The target was an ABM domain-containing protein from a bacterium of the Terrabacteria group. Its site was a largely helical face, rich in charged side chains, and the binder was an antibody Fv made of heavy and light variable domains.

Target sequence: MYGTVARIRPKPGQEKAIVALQEEWSKTRKPKAKGAIAGYLYKLDKKPDEMVLVAVFQDKKTYMANADDPEQDRWYRRFRALLQADPVWEDGEVIAGG

Starting design: VH: QVQLVETGGGLVQPGGSLRLSCEASEIDISEYLMTWVRQAPGKGLEWVSLILLSGETVLSDSLKGRFTVSRDNSKNTMNLEMNSLRAGDTAVYYCARNSKGHLHKIDVWGQGTTVTVSS VL: AIQLTQSPSSLSASVGDRVTITCQATHDIGNYVNWYQQKPGKAPKLLIYDGNKLQTGVPSRFSGSGFGTTFTFTISSLQPEDIATYFCHQGEGYVGIFGPGTKVEIK

Predicted starting complex, target first:
Amino acid sequence: MYGTVARIRPKPGQEKAIVALQEEWSKTRKPKAKGAIAGYLYKLDKKPDEMVLVAVFQDKKTYMANADDPEQDRWYRRFRALLQADPVWEDGEVIAGG
Amino acid sequence: QVQLVETGGGLVQPGGSLRLSCEASEIDISEYLMTWVRQAPGKGLEWVSLILLSGETVLSDSLKGRFTVSRDNSKNTMNLEMNSLRAGDTAVYYCARNSKGHLHKIDVWGQGTTVTVSS
Amino acid sequence: AIQLTQSPSSLSASVGDRVTITCQATHDIGNYVNWYQQKPGKAPKLLIYDGNKLQTGVPSRFSGSGFGTTFTFTISSLQPEDIATYFCHQGEGYVGIFGPGTKVEIK
Repeated sequence: MYGTVARIRPKPGQEKAIVALQEEWSKTRKPKAKGAIAGYLYKLDKKPDEMVLVAVFQDKKTYMANADDPEQDRWYRRFRALLQADPVWEDGEVIAGG
Repeated sequence: QVQLVETGGGLVQPGGSLRLSCEASEIDISEYLMTWVRQAPGKGLEWVSLILLSGETVLSDSLKGRFTVSRDNSKNTMNLEMNSLRAGDTAVYYCARNSKGHLHKIDVWGQGTTVTVSS
Repeated sequence: AIQLTQSPSSLSASVGDRVTITCQATHDIGNYVNWYQQKPGKAPKLLIYDGNKLQTGVPSRFSGSGFGTTFTFTISSLQPEDIATYFCHQGEGYVGIFGPGTKVEIK
């Protein structure tokens, strides 16, 4: 399994819109995103203006194929519009889990 | 600071070949969609190619068959092989990086390398 | 294939003037237009992405608008350092295309 842990900083007042876009992704994009396993948004207890996005794919190949997909690009542009700055992406292999 | 540096430009005769290289610093280019853009003297910008994260490539229709783009992850370089060069290929060639998550949003440009095809 | 045109091809304006540049696409590209500034002898620099979004570090006098096939780039109050050529760029799909550019000069 392969994916990302990304730190994001939403624009003020956009938390509900970001949750809605993630739910839309799960409903409309995930069935088409081969190898998509899981996605989570964390609201951080000690940094309430920040969130962490976790995405997990079957392997690096399916992770990259999603990022190369023009439909994913269309969705991401709407997501990015709700952020103050680019995400801090930490991509990697899942080496343990439960 | 993220930097892209193009090399391999020069003077070449029509029908000749050149290989351009773009070396990246402070980033791993395999994590970004990378592009070549060229600009003829006194003219506008012309998109040349895109390399996807998968390593698959997309070239401008007019350049297919003459140009090939590739990525060497071990050297952190992107390359442009140019064959059957003609006067219309005279340009500054820019290496460029798209923002992570975007197919086309060029946020880092090299300074360019000049290719001159003399007739 | 998608083609972009820009108008005007060049313009001359005074410091403080409002400057407007139009980009026209042959096909509907939604809001997937970027705008780049290229000063003489320099590499281009991204100013506006996705039609109307300001790149980090770019002054707020720069703006963009439009959807579908017609897009507008505006400098609300032209400054001397804004002398440059401005290019629109379509970002829909795998193939990128630039407009021909608009040269902006100070009177």

Binder residues carry the prefix H: for the heavy chain or L: for the light chain, and target residues have no prefix. Numbering is sequential along each chain and follows no antibody scheme. All structures and outcomes were computed rather than measured, so each change in binding reflects how a structure prediction model rated that variant's interface.

On the target, the site ran from helical M64, A67 and D68, through a turn at D69, into a helix carrying P70, D73, R74, Y76, R77, R80 and A81. Beyond it lay D86 in a loop, and W89 and D91 on a strand. In the starting design, CDR-H2 gathered around D68, CDR-H3 stretched from P70 to D91, and the light chain faced mainly R74 and R77. Each step applied one or more swaps to the running best and was compared with it.

## Step 1: H:L33->H

Swapping H:L33->H in CDR-H1 left the ranking about the same. The leucine had only grazed D68, whereas the histidine, with its polar ring, formed a hydrogen bond to the backbone of A67. Nearby, H:L53 came to rest against A67, but both it and H:L103 lost their packing against D68. The gains and losses may simply have cancelled. The starting design remained the running best.

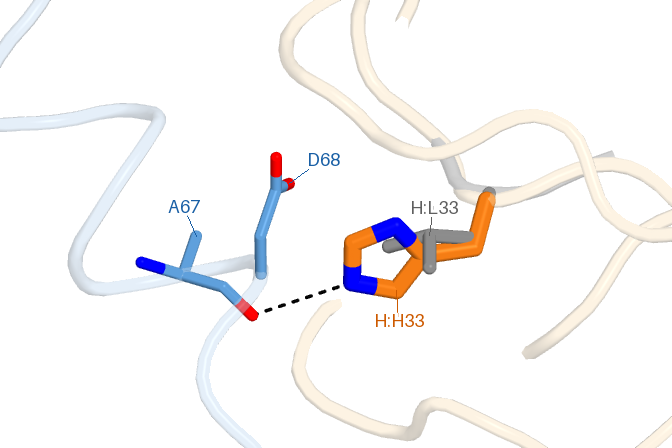
H:L33->H beside target A67 and D68, with the old side chain in gray, the new one in orange and target residues in blue. Here and below, any dashes link polar atoms that lie close in one sampled model; the text goes by what most predictions agree on, which may be fewer bonds.

## Step 2: H:L33->H / H:K105->R

With H:L33->H / H:K105->R, the design ranked better. The histidine and its neighbours behaved as in step 1. In CDR-H3, the arginine did what the lysine had done, forming a salt bridge with D86 while sitting close to the like-charged R80.

Comparison with step 1 showed that the arginine helped when the histidine was present, although it was never tested alone. Its broad guanidinium group may have paired more favorably with the carboxylate of D86, but the contacts themselves did not explain the gain. Both swaps were carried forward in the new running best.

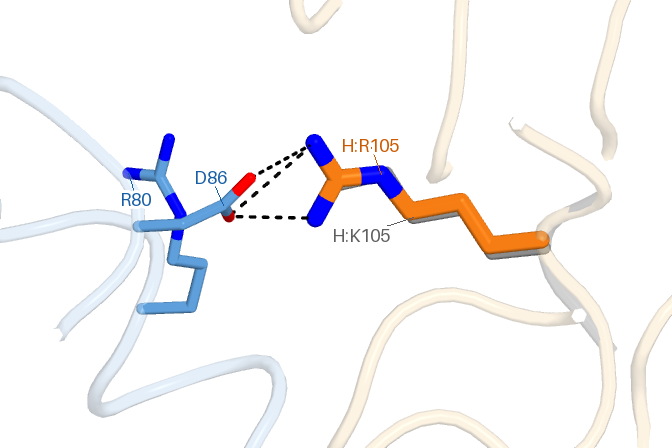
H:K105->R with target R80 and D86.

## Step 3: L:K53->R

The swap L:K53->R in CDR-L2 ranked level with the running best. Arginine lay against A81 just as lysine had, and elsewhere H:H102 lost contact with R77. Alanine offers only a methyl group to its neighbours, so exchanging one long cation for another probably changed little that mattered. The swap was not kept.

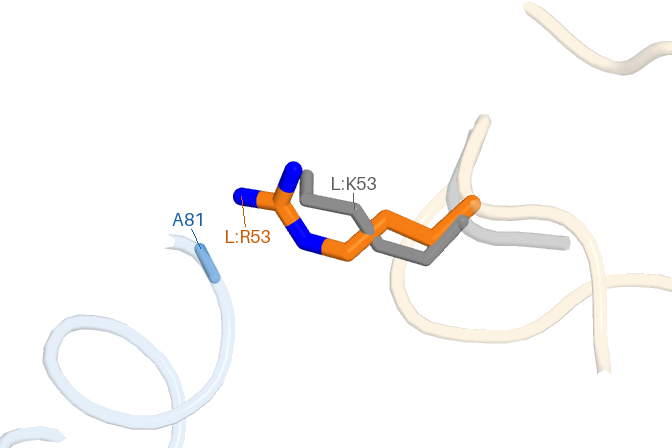
L:K53->R next to target A81.

## Step 4: L:D50->W

Introducing L:D50->W in CDR-L2 made the design rank far worse. The aspartate had rested against R77 and formed a salt bridge with it. Tryptophan spread across Y76, R77 and R80, but it could not form that bridge. Around it, H:H102 lost R77, while L:K53 left A81 and ended up near the like-charged K11.

A bulky ring in place of a small acid probably crowded this positive patch and disturbed its neighbours. Touching more of the target did not make a better interface, and the aspartate stayed.

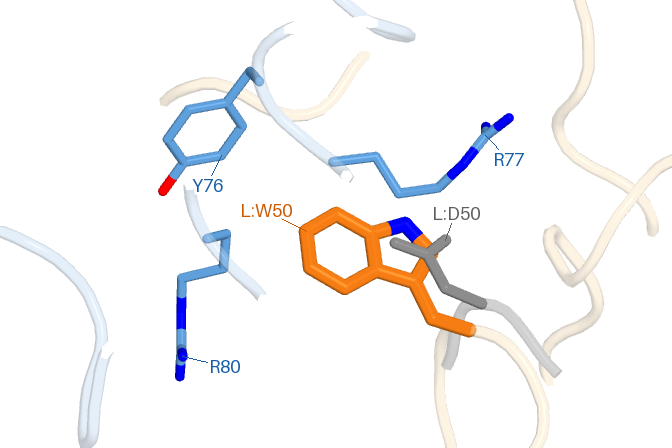
L:D50->W among target Y76, R77 and R80.

## Step 5: L:Y94->I

The variant carrying L:Y94->I in CDR-L3 also ranked far worse. Tyrosine had lain against P70 and hydrogen bonded to the backbone of D68. With isoleucine, the model could not place the antibody reliably, so there were no new contacts to interpret. Aromatic rings pair well with proline, and a shorter, branched side chain without a hydroxyl plausibly failed to span this turn. Tyrosine was retained.

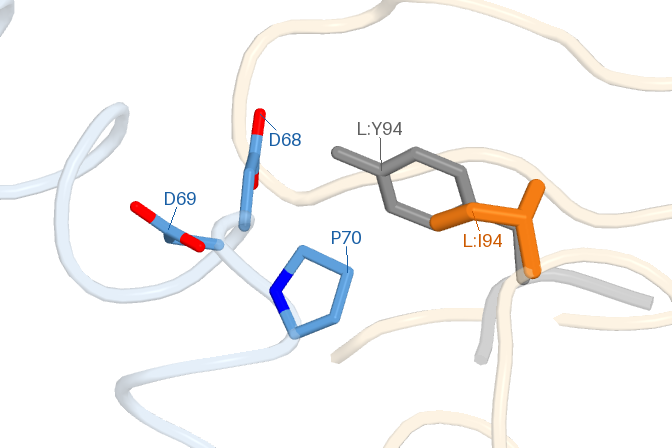
L:Y94->I laid onto the earlier design's pose, with target D68, D69 and P70.

## Step 6: L:K53->L

After L:K53->L, the design ranked better. Leucine kept the contact with A81, and the surrounding light chain contacts shifted. L:N31 gained a hydrogen bond to R77, and L:Y32 gave up R74 to pack against D73 and hydrogen bond with it. L:D50 still touched R77 but lost its salt bridge, which suggested that the missing bridge was not the whole story in step 4.

Lysine and arginine had ranked alike here, so leucine may have helped by removing a positive charge from an already basic region and offering A81 a nonpolar partner. This variant became the running best.

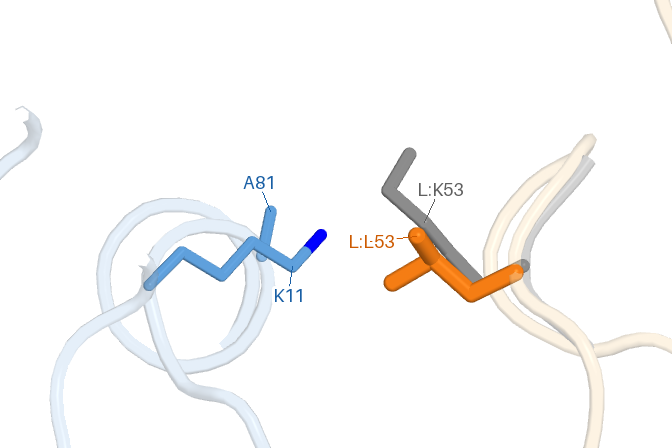
L:K53->L with target K11 and A81.

## Step 7: H:S54->T / L:G30->E

Together, H:S54->T / L:G30->E made no real difference to the ranking. In CDR-H2, threonine preserved the serine's hydrogen bonds to D68 and added packing against M64 and A65. H:H33, H:L53 and H:L103 also gained contact with D68.

In CDR-L1, the glycine had made no lasting contact, whereas glutamate formed salt bridges with R74 and R77. However, L:E92 lost its own bridge to R77 and its packing against R74. The new acid may have merely shared arginines that already had a partner. Neither swap was kept.

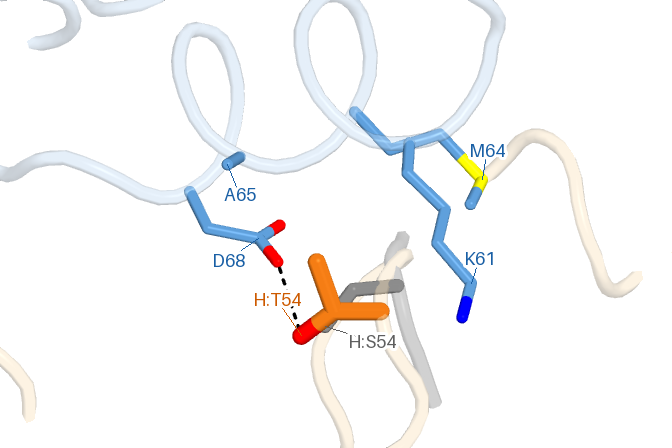
H:S54->T with target K61, M64, A65 and D68.

## Step 8: H:S54->T

On its own, H:S54->T again ranked about the same as the running best. The same heavy chain contacts appeared, and L:E92 again stopped packing against R74, though it kept its bridge to R77. Either small hydroxyl side chain seemed able to serve D68, and threonine's extra methyl brought no clear benefit. The comparison also showed that the glutamate in step 7 had added little. Serine stayed.

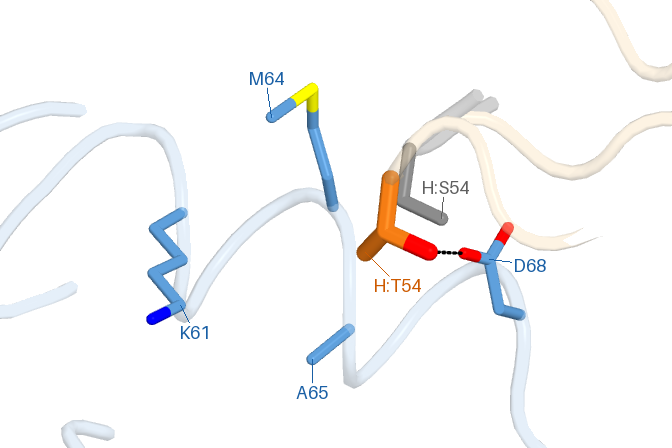
H:S54->T as a single swap, near target K61, M64, A65 and D68.

## Step 9: H:L53->P

A far worse ranking followed H:L53->P in CDR-H2. Leucine had covered M64 and A67 with its side chain and hydrogen bonded to D68 through its backbone. The proline variant gave no trustworthy bound structure. Proline has no backbone NH to donate and restricts loop shape, so it probably disrupted the grip on D68 as well as shrinking the nonpolar contact. The running best was unchanged.

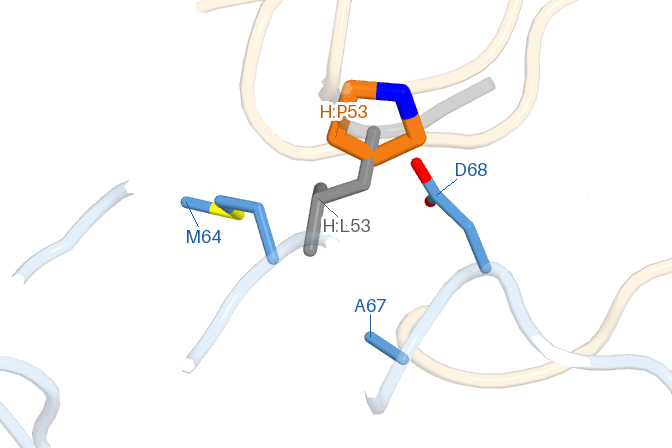
H:L53->P with target M64, A67 and D68.

## Step 10: H:H102->S / L:Y32->A

The pair H:H102->S / L:Y32->A ranked on a par with the running best. In CDR-H3, histidine had lain against Y76 and R77, while serine only brushed D73. In CDR-L1, alanine kept the tyrosine's contact with R77 but lost its packing and hydrogen bond with D73.

Elsewhere, H:L103 regained D68, L:L53 moved from A81 to R80, L:E92 stopped packing against R74, and L:Y94 lost its hydrogen bond to D68. Neither replaced ring appeared essential, although the swaps were not tested separately. The result also hinted that L:Y94 mattered more for its ring than for its hydrogen bond. The pair was not carried forward.

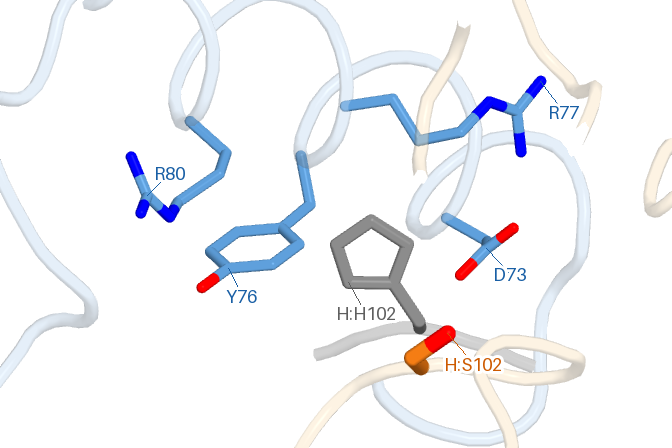
H:H102->S with target D73, Y76, R77 and R80.

## Step 11: H:L103->R

With H:L103->R in CDR-H3, the design ranked far worse. Leucine had nestled against P70 and D73, with a backbone hydrogen bond to D73. No reliable placement emerged for the arginine variant. Although D68 and D73 were nearby, so were R74 and R77, and a long, charged side chain probably fitted poorly where a compact nonpolar one had sat. Leucine was kept.

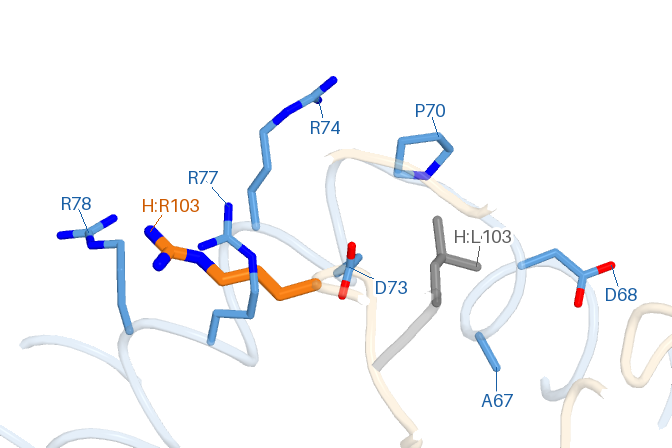
H:L103->R laid onto the earlier design's pose, with target residues including P70, D73, R74 and R77.

## Step 12: H:L103->D / L:E92->M

The combination H:L103->D / L:E92->M ranked far worse too, and its binding position was uncertain. Aspartate replaced the leucine beside P70 and the acidic D73. In CDR-L3, methionine replaced a glutamate that had formed salt bridges with R74 and R77.

Either swap could have been responsible. Taken with step 11, the result was consistent with H:103 disfavoring charge of either sign, but it did not establish the value of L:E92. Both swaps were dropped.

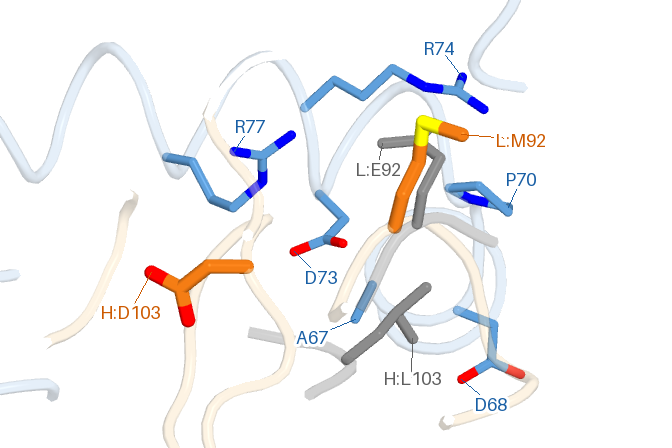
H:L103->D / L:E92->M laid onto the earlier design's pose, with target residues including P70, D73, R74 and R77.

## Step 13: H:H33->W

Changing H:H33->W ranked worse. Tryptophan gave up the histidine's hydrogen bond to the A67 backbone, instead leaning on A67 and hydrogen bonding to D68. H:L53 regained D68, but in the light chain L:N31 lost its bond to R77, L:Y32 its packing against D73, and L:L53 its contact with A81.

Leucine had also lacked the A67 bond and had tied with histidine, so size was the likelier problem. The larger ring may have nudged the whole Fv on the target. Histidine stayed.

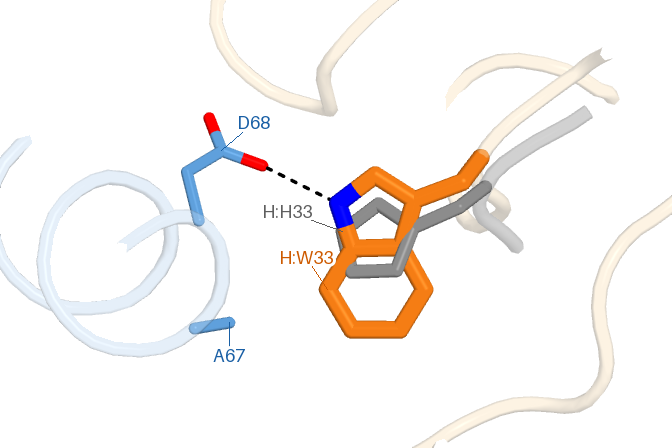
H:H33->W beside target A67 and D68.

## Step 14: H:L52->R

The swap H:L52->R in CDR-H2 ranked far worse. Leucine had packed against D68, and with arginine the model found no dependable way to seat the antibody. A cation beside an aspartate might look attractive, but D68 was already held by hydrogen bonds from H:L53 and H:S54. A longer side chain may have had no room without disturbing them. The swap was discarded.

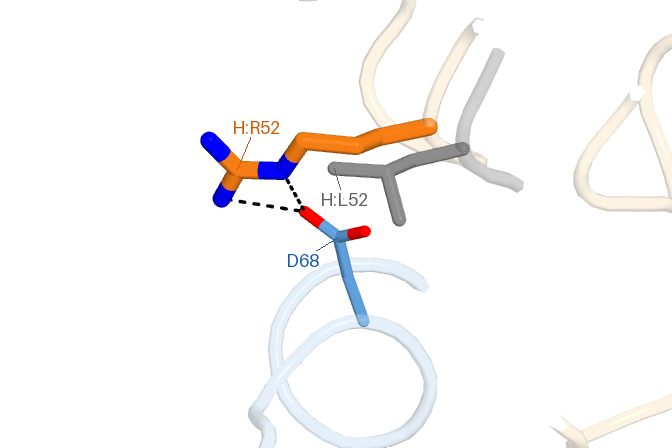
H:L52->R next to target D68.

## Step 15: H:R105->Y

The H:R105->Y variant ranked far worse than the running best. Tyrosine made no persistent contact with the target, so the salt bridge to D86 vanished along with the close approach to R80. L:Y32 also lost its packing against D73, and L:E92 lost its packing against R74 and its bridge to R77. Both lysine and arginine had reached D86, so pairing with that acid probably outweighed any repulsion from R80. Arginine was retained.

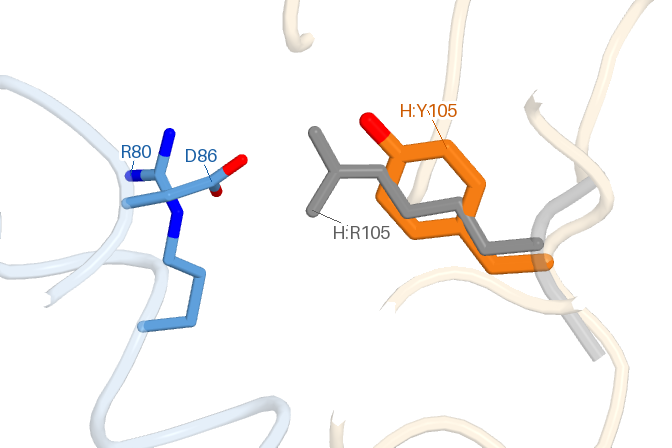
H:R105->Y with target R80 and D86.

## What the target wanted

The overall best was the design from step 6, carrying H:L33->H / H:K105->R / L:K53->L. It ranked far better than the start, and its interface was predicted with confidence.

Final design: VH: QVQLVETGGGLVQPGGSLRLSCEASEIDISEYHMTWVRQAPGKGLEWVSLILLSGETVLSDSLKGRFTVSRDNSKNTMNLEMNSLRAGDTAVYYCARNSKGHLHRIDVWGQGTTVTVSS VL: AIQLTQSPSSLSASVGDRVTITCQATHDIGNYVNWYQQKPGKAPKLLIYDGNLLQTGVPSRFSGSGFGTTFTFTISSLQPEDIATYFCHQGEGYVGIFGPGTKVEIK

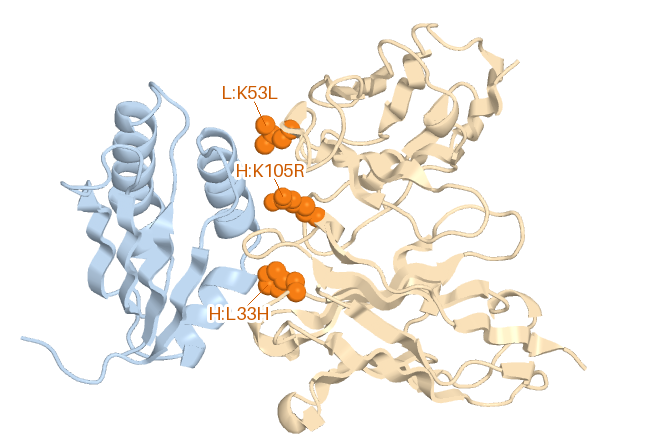
The whole final complex, with the target in pale blue, the binder in pale orange and side chains that differ from the start as orange spheres.

Around M64, A67, D68 and P70, the predictions favored a close, largely uncharged surface. That meant leucines at H:52, H:53 and H:103, tyrosine at L:94, and backbone hydrogen bonds to D68 and D73. Serine or threonine suited H:54, and H:33 accepted leucine or histidine.

Farther along the site, they favored a cation at H:105 for D86, preferably arginine, and leucine over a cation at L:53 beside A81. The small acid at L:50 was worth keeping next to R77. The salt bridges from L:E92 to R74 and R77, and from H:K100 to D91, were present in the best design but never tested in isolation.

The predictions argued against tryptophan at H:33 or L:50, arginine at H:52, charge at H:103, proline at H:53, isoleucine at L:94 and tyrosine at H:105. Extra contacts alone earned little, and the model favored side chains whose size and charge fitted their part of the surface without unsettling their neighbours.